# Nanobody variants against an alphaproteobacterial acyl-CoA thioesterase

Target sequence: MTLHRLEHVVSFGDCDPAGIVFYPNYYAWMDATFHGYLRTSGPGHAALCRDLGARGVGLMETGMRYRAPASDGDRIEITLDAIDWAEKSLRASFTARVGARLIFEGFETRGLFVADAEGRLRAAPVAALRALLG

Starting nanobody, numbered sequentially like the target: QVQLVESGGGLVQAGDSLRLSCAASGLTFITWEMGWFRQAPGREREFVASINPFGIPKYGTDSVKGRFAISRDNAKNTMYLQMNSLKPEDTAVYYCAARKPKENTWDNAYWGQGTQVTVSS

Predicted structure:
Amino acid sequence: MTLHRLEHVVSFGDCDPAGIVFYPNYYAWMDATFHGYLRTSGPGHAALCRDLGARGVGLMETGMRYRAPASDGDRIEITLDAIDWAEKSLRASFTARVGARLIFEGFETRGLFVADAEGRLRAAPVAALRALLG
Amino acid sequence: QVQLVESGGGLVQAGDSLRLSCAASGLTFITWEMGWFRQAPGREREFVASINPFGIPKYGTDSVKGRFAISRDNAKNTMYLQMNSLKPEDTAVYYCAARKPKENTWDNAYWGQGTQVTVSS
């Protein structure tokens, strides 16, 4: 079941000299999809952090497997397909398509970062974040 | 309706231990900061300890550090205060409180009715 989606029409400026999407733009769009989910299922990143007393829902690991290129004029759809919740992290899984053509499969592993009693950042249990995204 | 119900108070001897419980209902417990306050006769209500949604505690005065331990059980919607090496000056009504972590004060917190702890010498 799709948790969130972002659609973007690829422009000339999104592409490299070979005429295909410059790969960091895929990461920007994948990240925007995650934050879009936070805005539709909750009050968005900043408000979630204030509500929890947290510093951030920060990235610990990310990656992408490229299946086919996207080019100027393509309507790319990025979907957040699932979140796998562990005790102190979440793993968000993404797919990108132009029509039936698979462009990439990607992921973000994130923690909920809080200051401990000494002011040091640490990953905290994510159950409270999950509860606010209900 | 938010409700906080304290239990576990009573009369004990100096040096004894007690564990207070606060059962919470009507809120999504795991997202709330929970706290213990106490009020002795002739004194203002004072902060004893709090525990945020992530299990990180704060303690009030040095006199309670090392003797008291706050904890929470999110599965049971319950907060605890383990009080060890009790002294007569710990005699007070102990109140459970709950607030959203974004609040900077406890002025808008929800409060329980309190449980009496009496420590005889």
């Amino acid at each position: 079941m799709t948790l969130h989606r972002l659609e973007h029409v690829v422009s000339f400026g999104d592409c490299d000299p070979a005429g295909i999407v410059f790969y960091p733009n895929y990461y920007a769009w994948m990240d925007a999809t995650f934050h879009g989910y936070l805005r539709t299922s909750g009050p968005g990143h900043a408000a979630l952090c204030r509500d929890l007393g947290a510093r951030g829902v920060g990235l610990m690991e990310t990656g992408m497997r490229y299946r086919a290129p996207a080019s100027d004029g393509d309507r790319i759809e990025i979907t957040l397909d699932a979140i796998d919740w562990a005790e102190k992290s979440l793993r968000a899984s993404f797919t990108a398509r132009v029509g039936a053509r698979l462009i990439f499969e990607g992921f973000e592993t994130r923690g909920l970062f809080v200051a401990d009693a000494e002011g040091r950042l640490r990953a905290a249990p994510v159950a409270a974040l999950r509860a606010l995204l209900g | 309706q938010v409700q906080l119900v304290e239990s576990g108070g009573g009369l004990v001897q100096a040096g004894d231990s007690l564990r207070l419980s606060c059962a919470a209902s009507g809120l999504t417990f795991i997202t709330w900061e929970m706290g213990w306050f106490r009020q002795a006769p002739g004194r203002e209500r004072e902060f004893v300890a709090s525990i945020n949604p992530f299990g990180i505690p704060k303690y009030g005065t040095d006199s309670v550090k090392g003797r008291f331990a706050i904890s929470r059980d999110n599965a049971k919607n319950t907060m605890y205060l383990q009080m060890n090496s009790l002294k007569p000056e710990d005699t007070a009504v102990y109140y459970c409180a709950a607030r959203k972590p974004k609040e900077n004060t406890w002025d808008n917190a929800y409060w329980g009715q309190g449980t009496q702890v009496t420590v005889s010498s």

All structures and binding changes described here are computational predictions, not observations.

## CDR3 and CDR1 against the target's helices

There is reason to expect that three CDR3 replacements, lysine 100 to arginine, lysine 102 to serine and glutamate 103 to arginine, together make binding weaker. In the starting design, Lys102 forms a salt bridge with the target's Asp51, which serine cannot do. That loss may contribute, but the variant has no reliable pose to confirm it. The starting design remains the template.

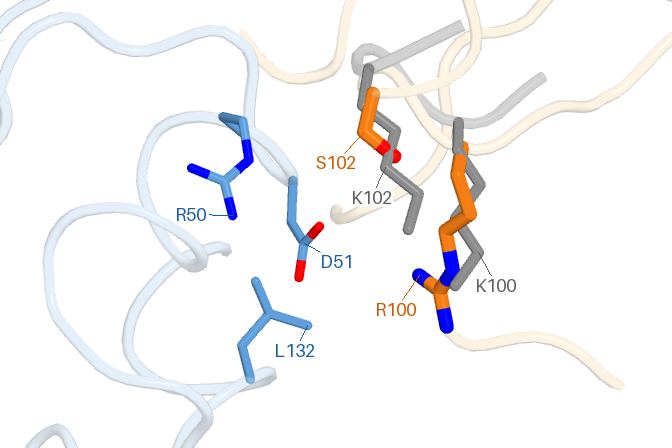
Lysine 102 to serine and lysine 100 to arginine near target Arg50, Asp51 and Leu132, with old side chains gray, new ones orange and target residues blue. Here and below, any dashes link polar atoms that lie close in one sampled model; only those that persist from model to model count as bonds in the text.

Computed scoring of threonine 31 to glutamate places it far below the template. Thr31 in CDR1 rests against the target's Leu52, Ala128 and Leu132, while the variant cannot be placed with confidence. Burying a negative charge among these nonpolar side chains is probably costly.

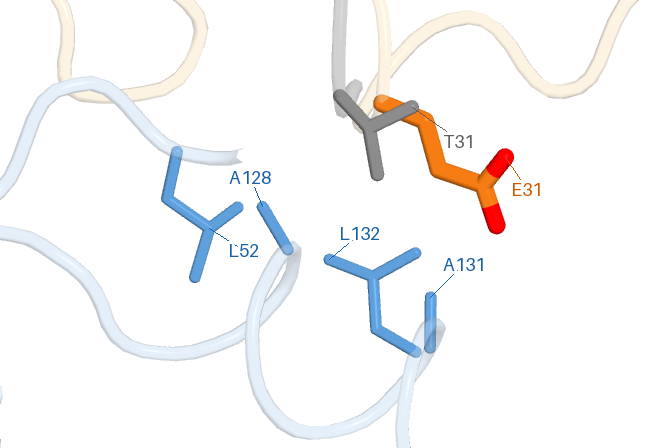
Threonine 31 to glutamate, with target Leu52, Ala128, Ala131 and Leu132.

Once threonine 28 to arginine, isoleucine 30 to tyrosine, proline 53 to valine and proline 101 to alanine are introduced, the predicted interaction weakens sharply. The binder's Ile30 lies on target Ala127, Ala128 and Ala131, and its Pro101 on target Asp51 and Leu52, while Thr28 and Pro53 only graze the target. No dependable pose emerges, and the blame cannot be assigned to one replacement.

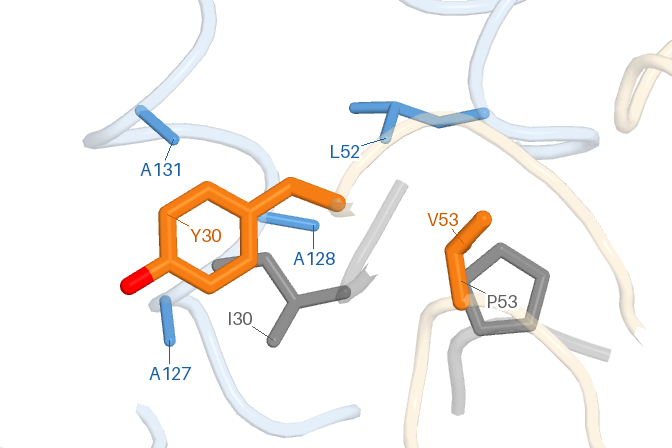
Isoleucine 30 to tyrosine and proline 53 to valine, with target Leu52, Ala127, Ala128 and Ala131.

## The nonpolar surface around target Leu52

Isoleucine 30 to valine, phenylalanine 54 to tyrosine, lysine 100 to arginine and proline 101 to methionine are together expected to make binding stronger, and this variant becomes the template. Tyr54 in CDR2 keeps the ring's contacts with target Leu112, Val114 and Ala124, adds Pro125, and hydrogen bonds to the backbone of Leu52, a residue that phenylalanine only leans on. That bond is a plausible source of the gain, though it is not isolated.

Elsewhere the footprint shrinks. Val30 no longer reaches target Ala131, Met101 keeps target Leu52 but not Asp51, and Ile56 leaves target Asp116. Arg100 makes no lasting contact.

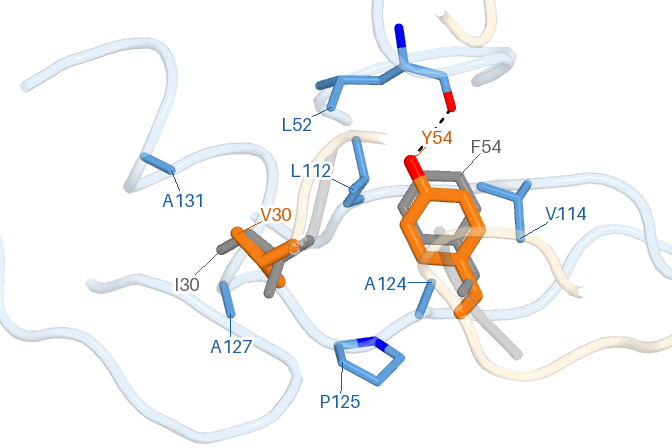
Phenylalanine 54 to tyrosine and isoleucine 30 to valine, with target residues including Leu52, Leu112, Val114 and Ala127.

Scoring of proline 53 to isoleucine, tyrosine 54 to lysine and methionine 101 to valine puts predicted binding far below the template's. Lysine lacks both the ring and the hydroxyl that Tyr54 uses, and valine has less reach than Met101 toward target Leu52. The binder's Pro53 only brushes target Ala128 but may shape CDR2. With the variant's pose uncertain, any of these could be responsible.

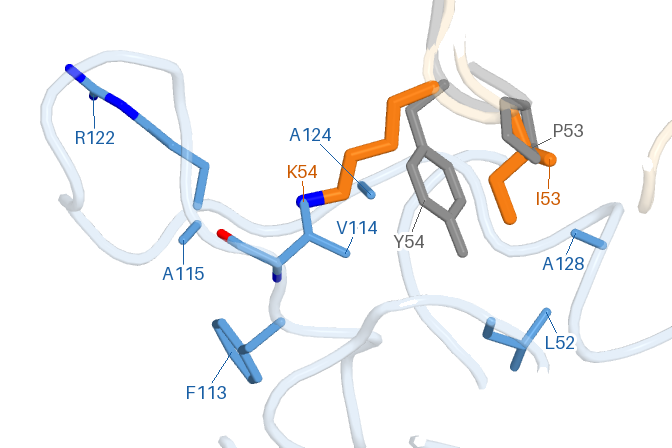
Tyrosine 54 to lysine and proline 53 to isoleucine, laid onto the template's pose near target Leu52, Val114, Ala124 and Ala128.

Once threonine 31 to isoleucine is introduced, the modelled interaction strengthens, and the replacement is carried forward. Both side chains touch target Ala128 and Leu132, but isoleucine offers hydrocarbon where threonine has a hydroxyl, which likely suits this nonpolar patch better. CDR3 also gains contacts: Arg100 forms a salt bridge with target Asp51, and Met101 reaches target Gly53.

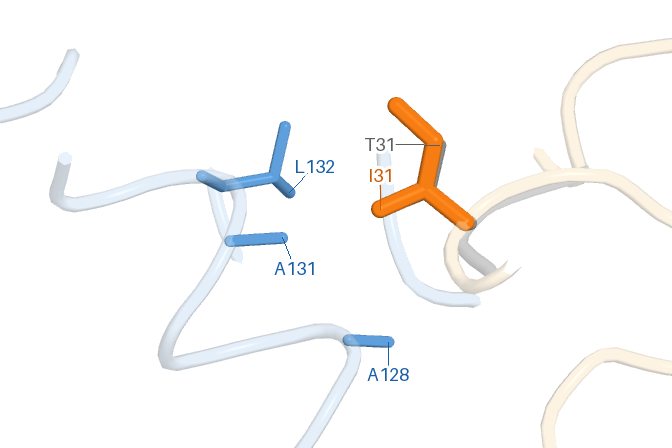
Threonine 31 to isoleucine, with target Ala128, Ala131 and Leu132.

## CDR3 and target residues 51 to 53

There is reason to expect that asparagine 108 to tyrosine makes binding much weaker. Neither side chain touches the target consistently, although the binder's Met101 loses its contact with target Gly53. The contacts do little to explain so large a drop.

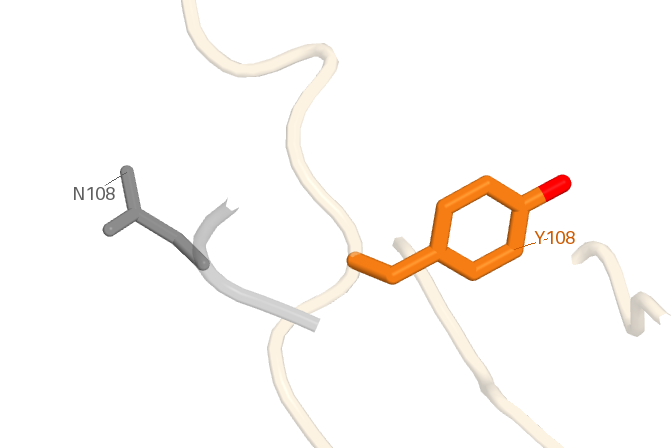
Asparagine 108 to tyrosine, with the template laid onto the variant's pose and no target residue close enough to draw.

Computed scoring of lysine 102 to histidine places it below the template. Lys102 lies against target Asp51, and histidine makes a hydrogen bond to that residue instead. Met101 again loses target Gly53, so the new bond may come at the expense of neighbouring packing.

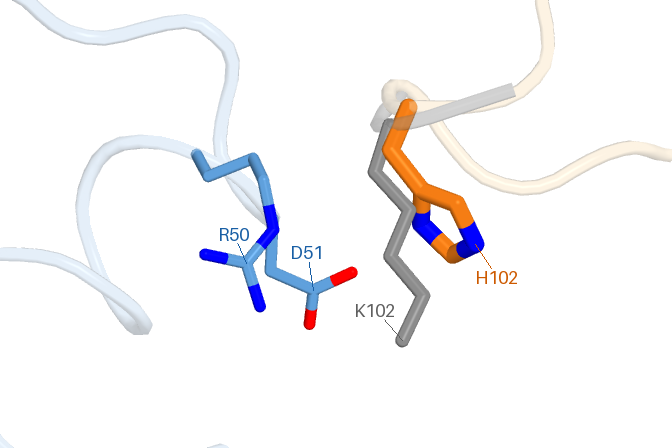
Lysine 102 to histidine, with target Arg50 and Asp51.

With valine 30, methionine 101 and lysine 102 all changed to tyrosine, the predicted interaction weakens greatly. In the template, Val30 meets target Ala127 and Ala128, while Met101 and Lys102 cover target Asp51 to Gly53. The variant finds no convincing pose, perhaps because three bulky rings crowd these surfaces.

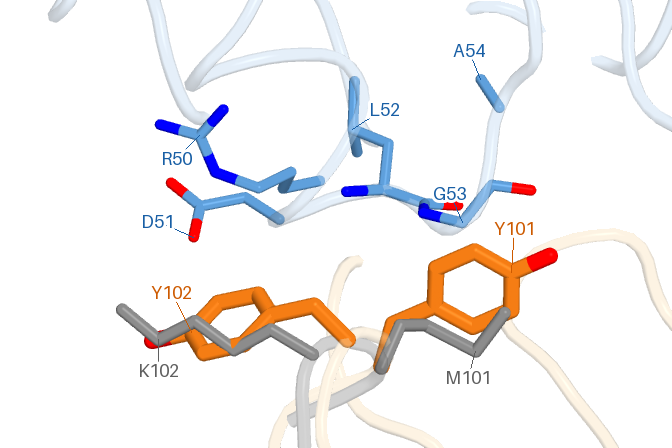
Methionine 101 and lysine 102 to tyrosine, laid onto the template's pose beside target Arg50 to Ala54.

Proline 53 to phenylalanine, arginine 100 to tyrosine and methionine 101 to isoleucine are expected to make binding much weaker. The variant gives up the charge that pairs with target Asp51, swaps a flexible chain for a branched one by target Leu52 and Gly53, and adds bulk to CDR2. Its placement is unreliable, and these effects cannot be separated here.

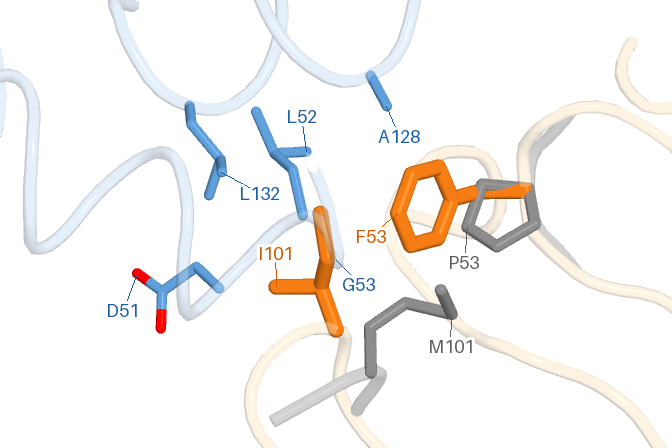
Methionine 101 to isoleucine and proline 53 to phenylalanine, laid onto the template's pose near target Leu52, Gly53 and Ala128.

## The target's alanine patch and Asp51

Computed scoring of valine 30 to isoleucine, which restores the starting residue, places it below the template. Both side chains sit on target Ala127 and Ala128, so the contacts do not explain the difference. The smaller valine may simply fit more comfortably against the helix.

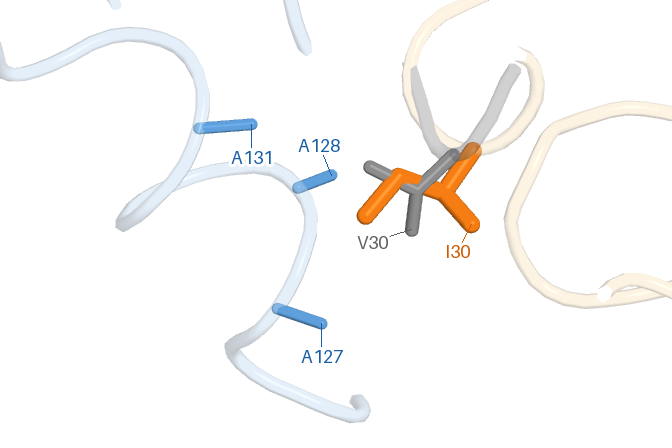
Valine 30 to isoleucine, with target Ala127, Ala128 and Ala131.

Once arginine 100 to tyrosine is introduced alone, the modelled interaction weakens sharply. A neutral ring cannot keep the salt bridge with target Asp51, and no trustworthy pose remains. This suggests that the charge pair matters in this template, and that its loss could account for the earlier three-replacement variant containing Tyr100.

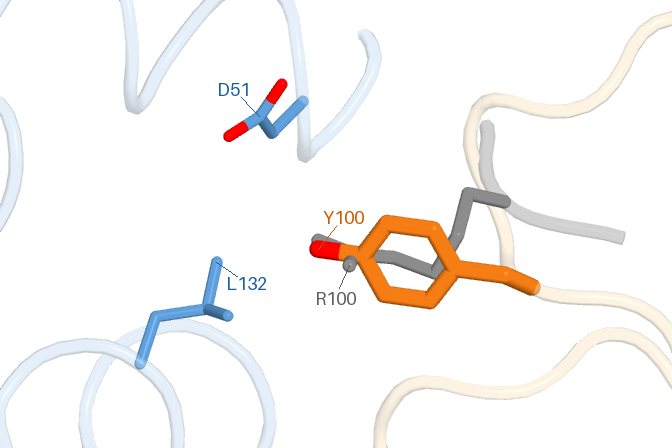
Arginine 100 to tyrosine, with target Asp51 and Leu132.

There is reason to expect that valine 30 to tyrosine makes binding much weaker. The ring keeps target Ala127 and Ala128 and adds Ala131, but the binder's Tyr54 loses target Pro125. Extra bulk in CDR1 may shift the nanobody enough to disturb CDR2, so wider contact at one position need not help the whole interface.

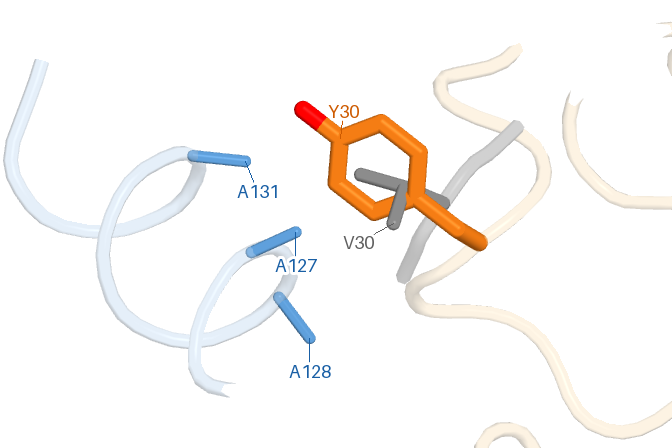
Valine 30 to tyrosine, with target Ala127, Ala128 and Ala131.

## The target's strand and neighbouring surfaces

Computed scoring of isoleucine 56 to methionine, arginine 99 to lysine and lysine 102 to serine places the variant above the template, which it replaces. Ile56 has no stable contact, whereas the longer Met56 reaches Val114 and Asp116 on the target's strand. Position 99 stays off the target, and Ser102 only skims target Arg50 and Asp51, giving up lysine's packing on the latter.

Met56 offers the most visible explanation, but its effect is not isolated. Arg100 and Ser102 also appear in the first variant, so the predicted loss there may reflect glutamate 103 to arginine or the different template.

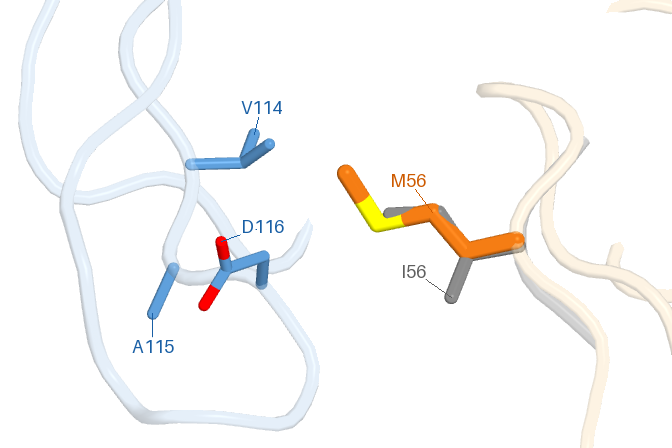
Isoleucine 56 to methionine, with target Val114, Ala115 and Asp116.

Once valine 30 to leucine, isoleucine 31 to leucine, tyrosine 54 to tryptophan and serine 102 to proline are introduced, the predicted interaction weakens greatly. The leucines reshape the surface facing target Ala127, Ala128 and Leu132. Tryptophan is larger than tyrosine and lacks its hydroxyl, and proline restricts the CDR3 backbone. Without a credible pose, each remains only a possible cause.

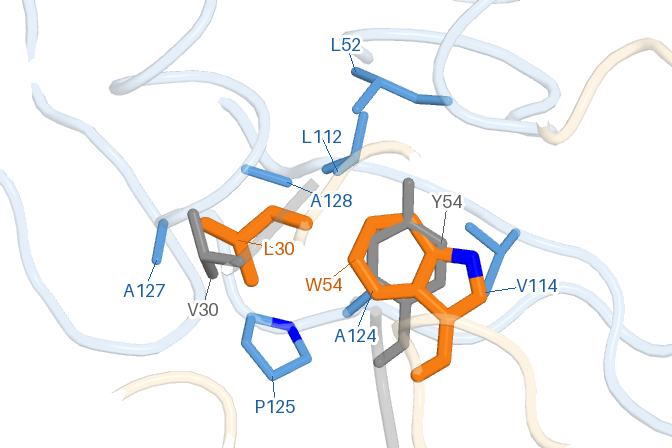
Tyrosine 54 to tryptophan and valine 30 to leucine, with target residues including Leu52, Val114, Pro125 and Ala128.

Threonine 28 to valine, valine 30 to lysine and tyrosine 54 to phenylalanine are expected to make binding much weaker. Thr28 hardly meets target Ala131, so the other two replacements are likelier causes. Lysine brings length and charge to the target's alanines, and phenylalanine has no hydroxyl to offer the backbone of target Leu52. The variant's own contacts cannot be established.

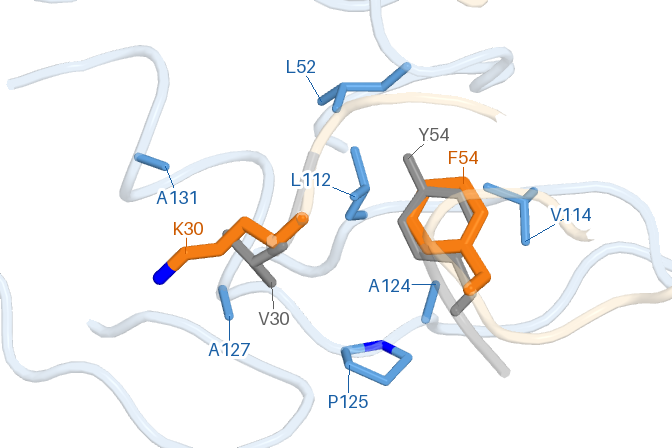
Tyrosine 54 to phenylalanine and valine 30 to lysine, with target residues including Leu52, Leu112, Ala127 and Ala131.

Computed scoring of methionine 101 to tyrosine places it far below the template. Tyrosine keeps methionine's contacts with target Leu52 and Gly53, and Ser102 settles against target Asp51, but Met56 loses target Val114. The rigid ring may tilt CDR2 away from the strand, although these modest shifts only partly explain the drop.

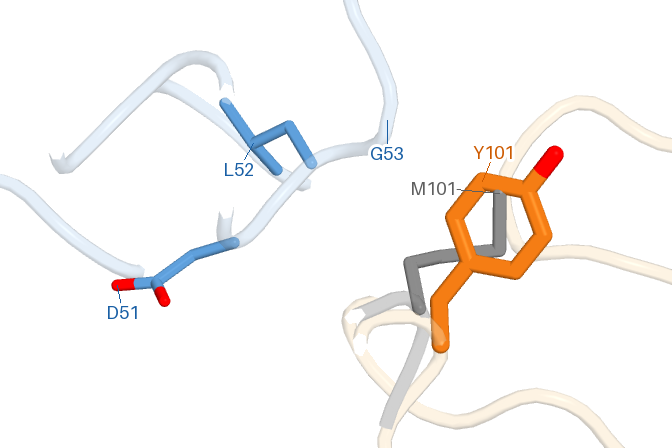
Methionine 101 to tyrosine, with target Asp51, Leu52 and Gly53.

## The whole interface

The best design is the last template, carrying Val30, Ile31, Tyr54, Met56, Lys99, Arg100, Met101 and Ser102. It is predicted to bind far better than the starting nanobody, and its interface is modelled with confidence.

Final sequence: QVQLVESGGGLVQAGDSLRLSCAASGLTFVIWEMGWFRQAPGREREFVASINPYGMPKYGTDSVKGRFAISRDNAKNTMYLQMNSLKPEDTAVYYCAAKRMSENTWDNAYWGQGTQVTVSS

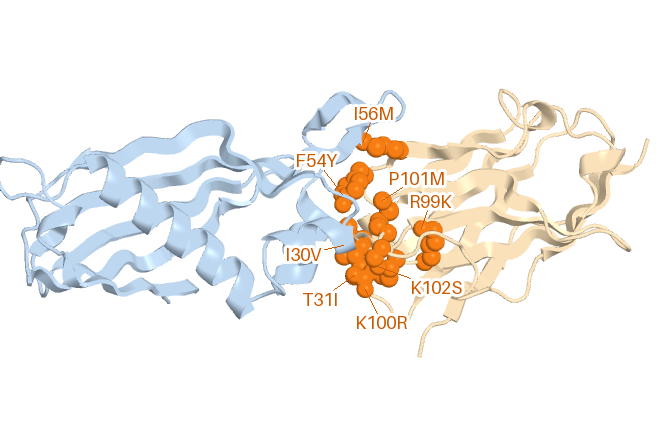
The final complex, with the target pale blue, the binder pale orange and side chains that differ from the start as orange spheres.

The predictions favor a largely nonpolar interface supported by a hydrogen bond and a salt bridge. In CDR1, they favor compact valine at 30 against target Ala127 and Ala128, and hydrophobic isoleucine at 31 against target Ala128 and Leu132. In CDR2, they favor tyrosine at 54, covering target Leu112, Val114, Ala124 and Pro125 while bonding to the Leu52 backbone, and methionine at 56 reaching along the strand. Support for both CDR2 choices comes only from combined replacements. In CDR3, they favor positively charged arginine at 100 opposite target Asp51, and flexible methionine at 101 over target Leu52 and Gly53.

The replacements to avoid, by the same predictions, are a larger side chain at binder position 30, a negative charge at 31, histidine at 102, and tyrosine at 100, 101 or 108. A contact gained in one loop is best judged alongside what the rest of the interface loses.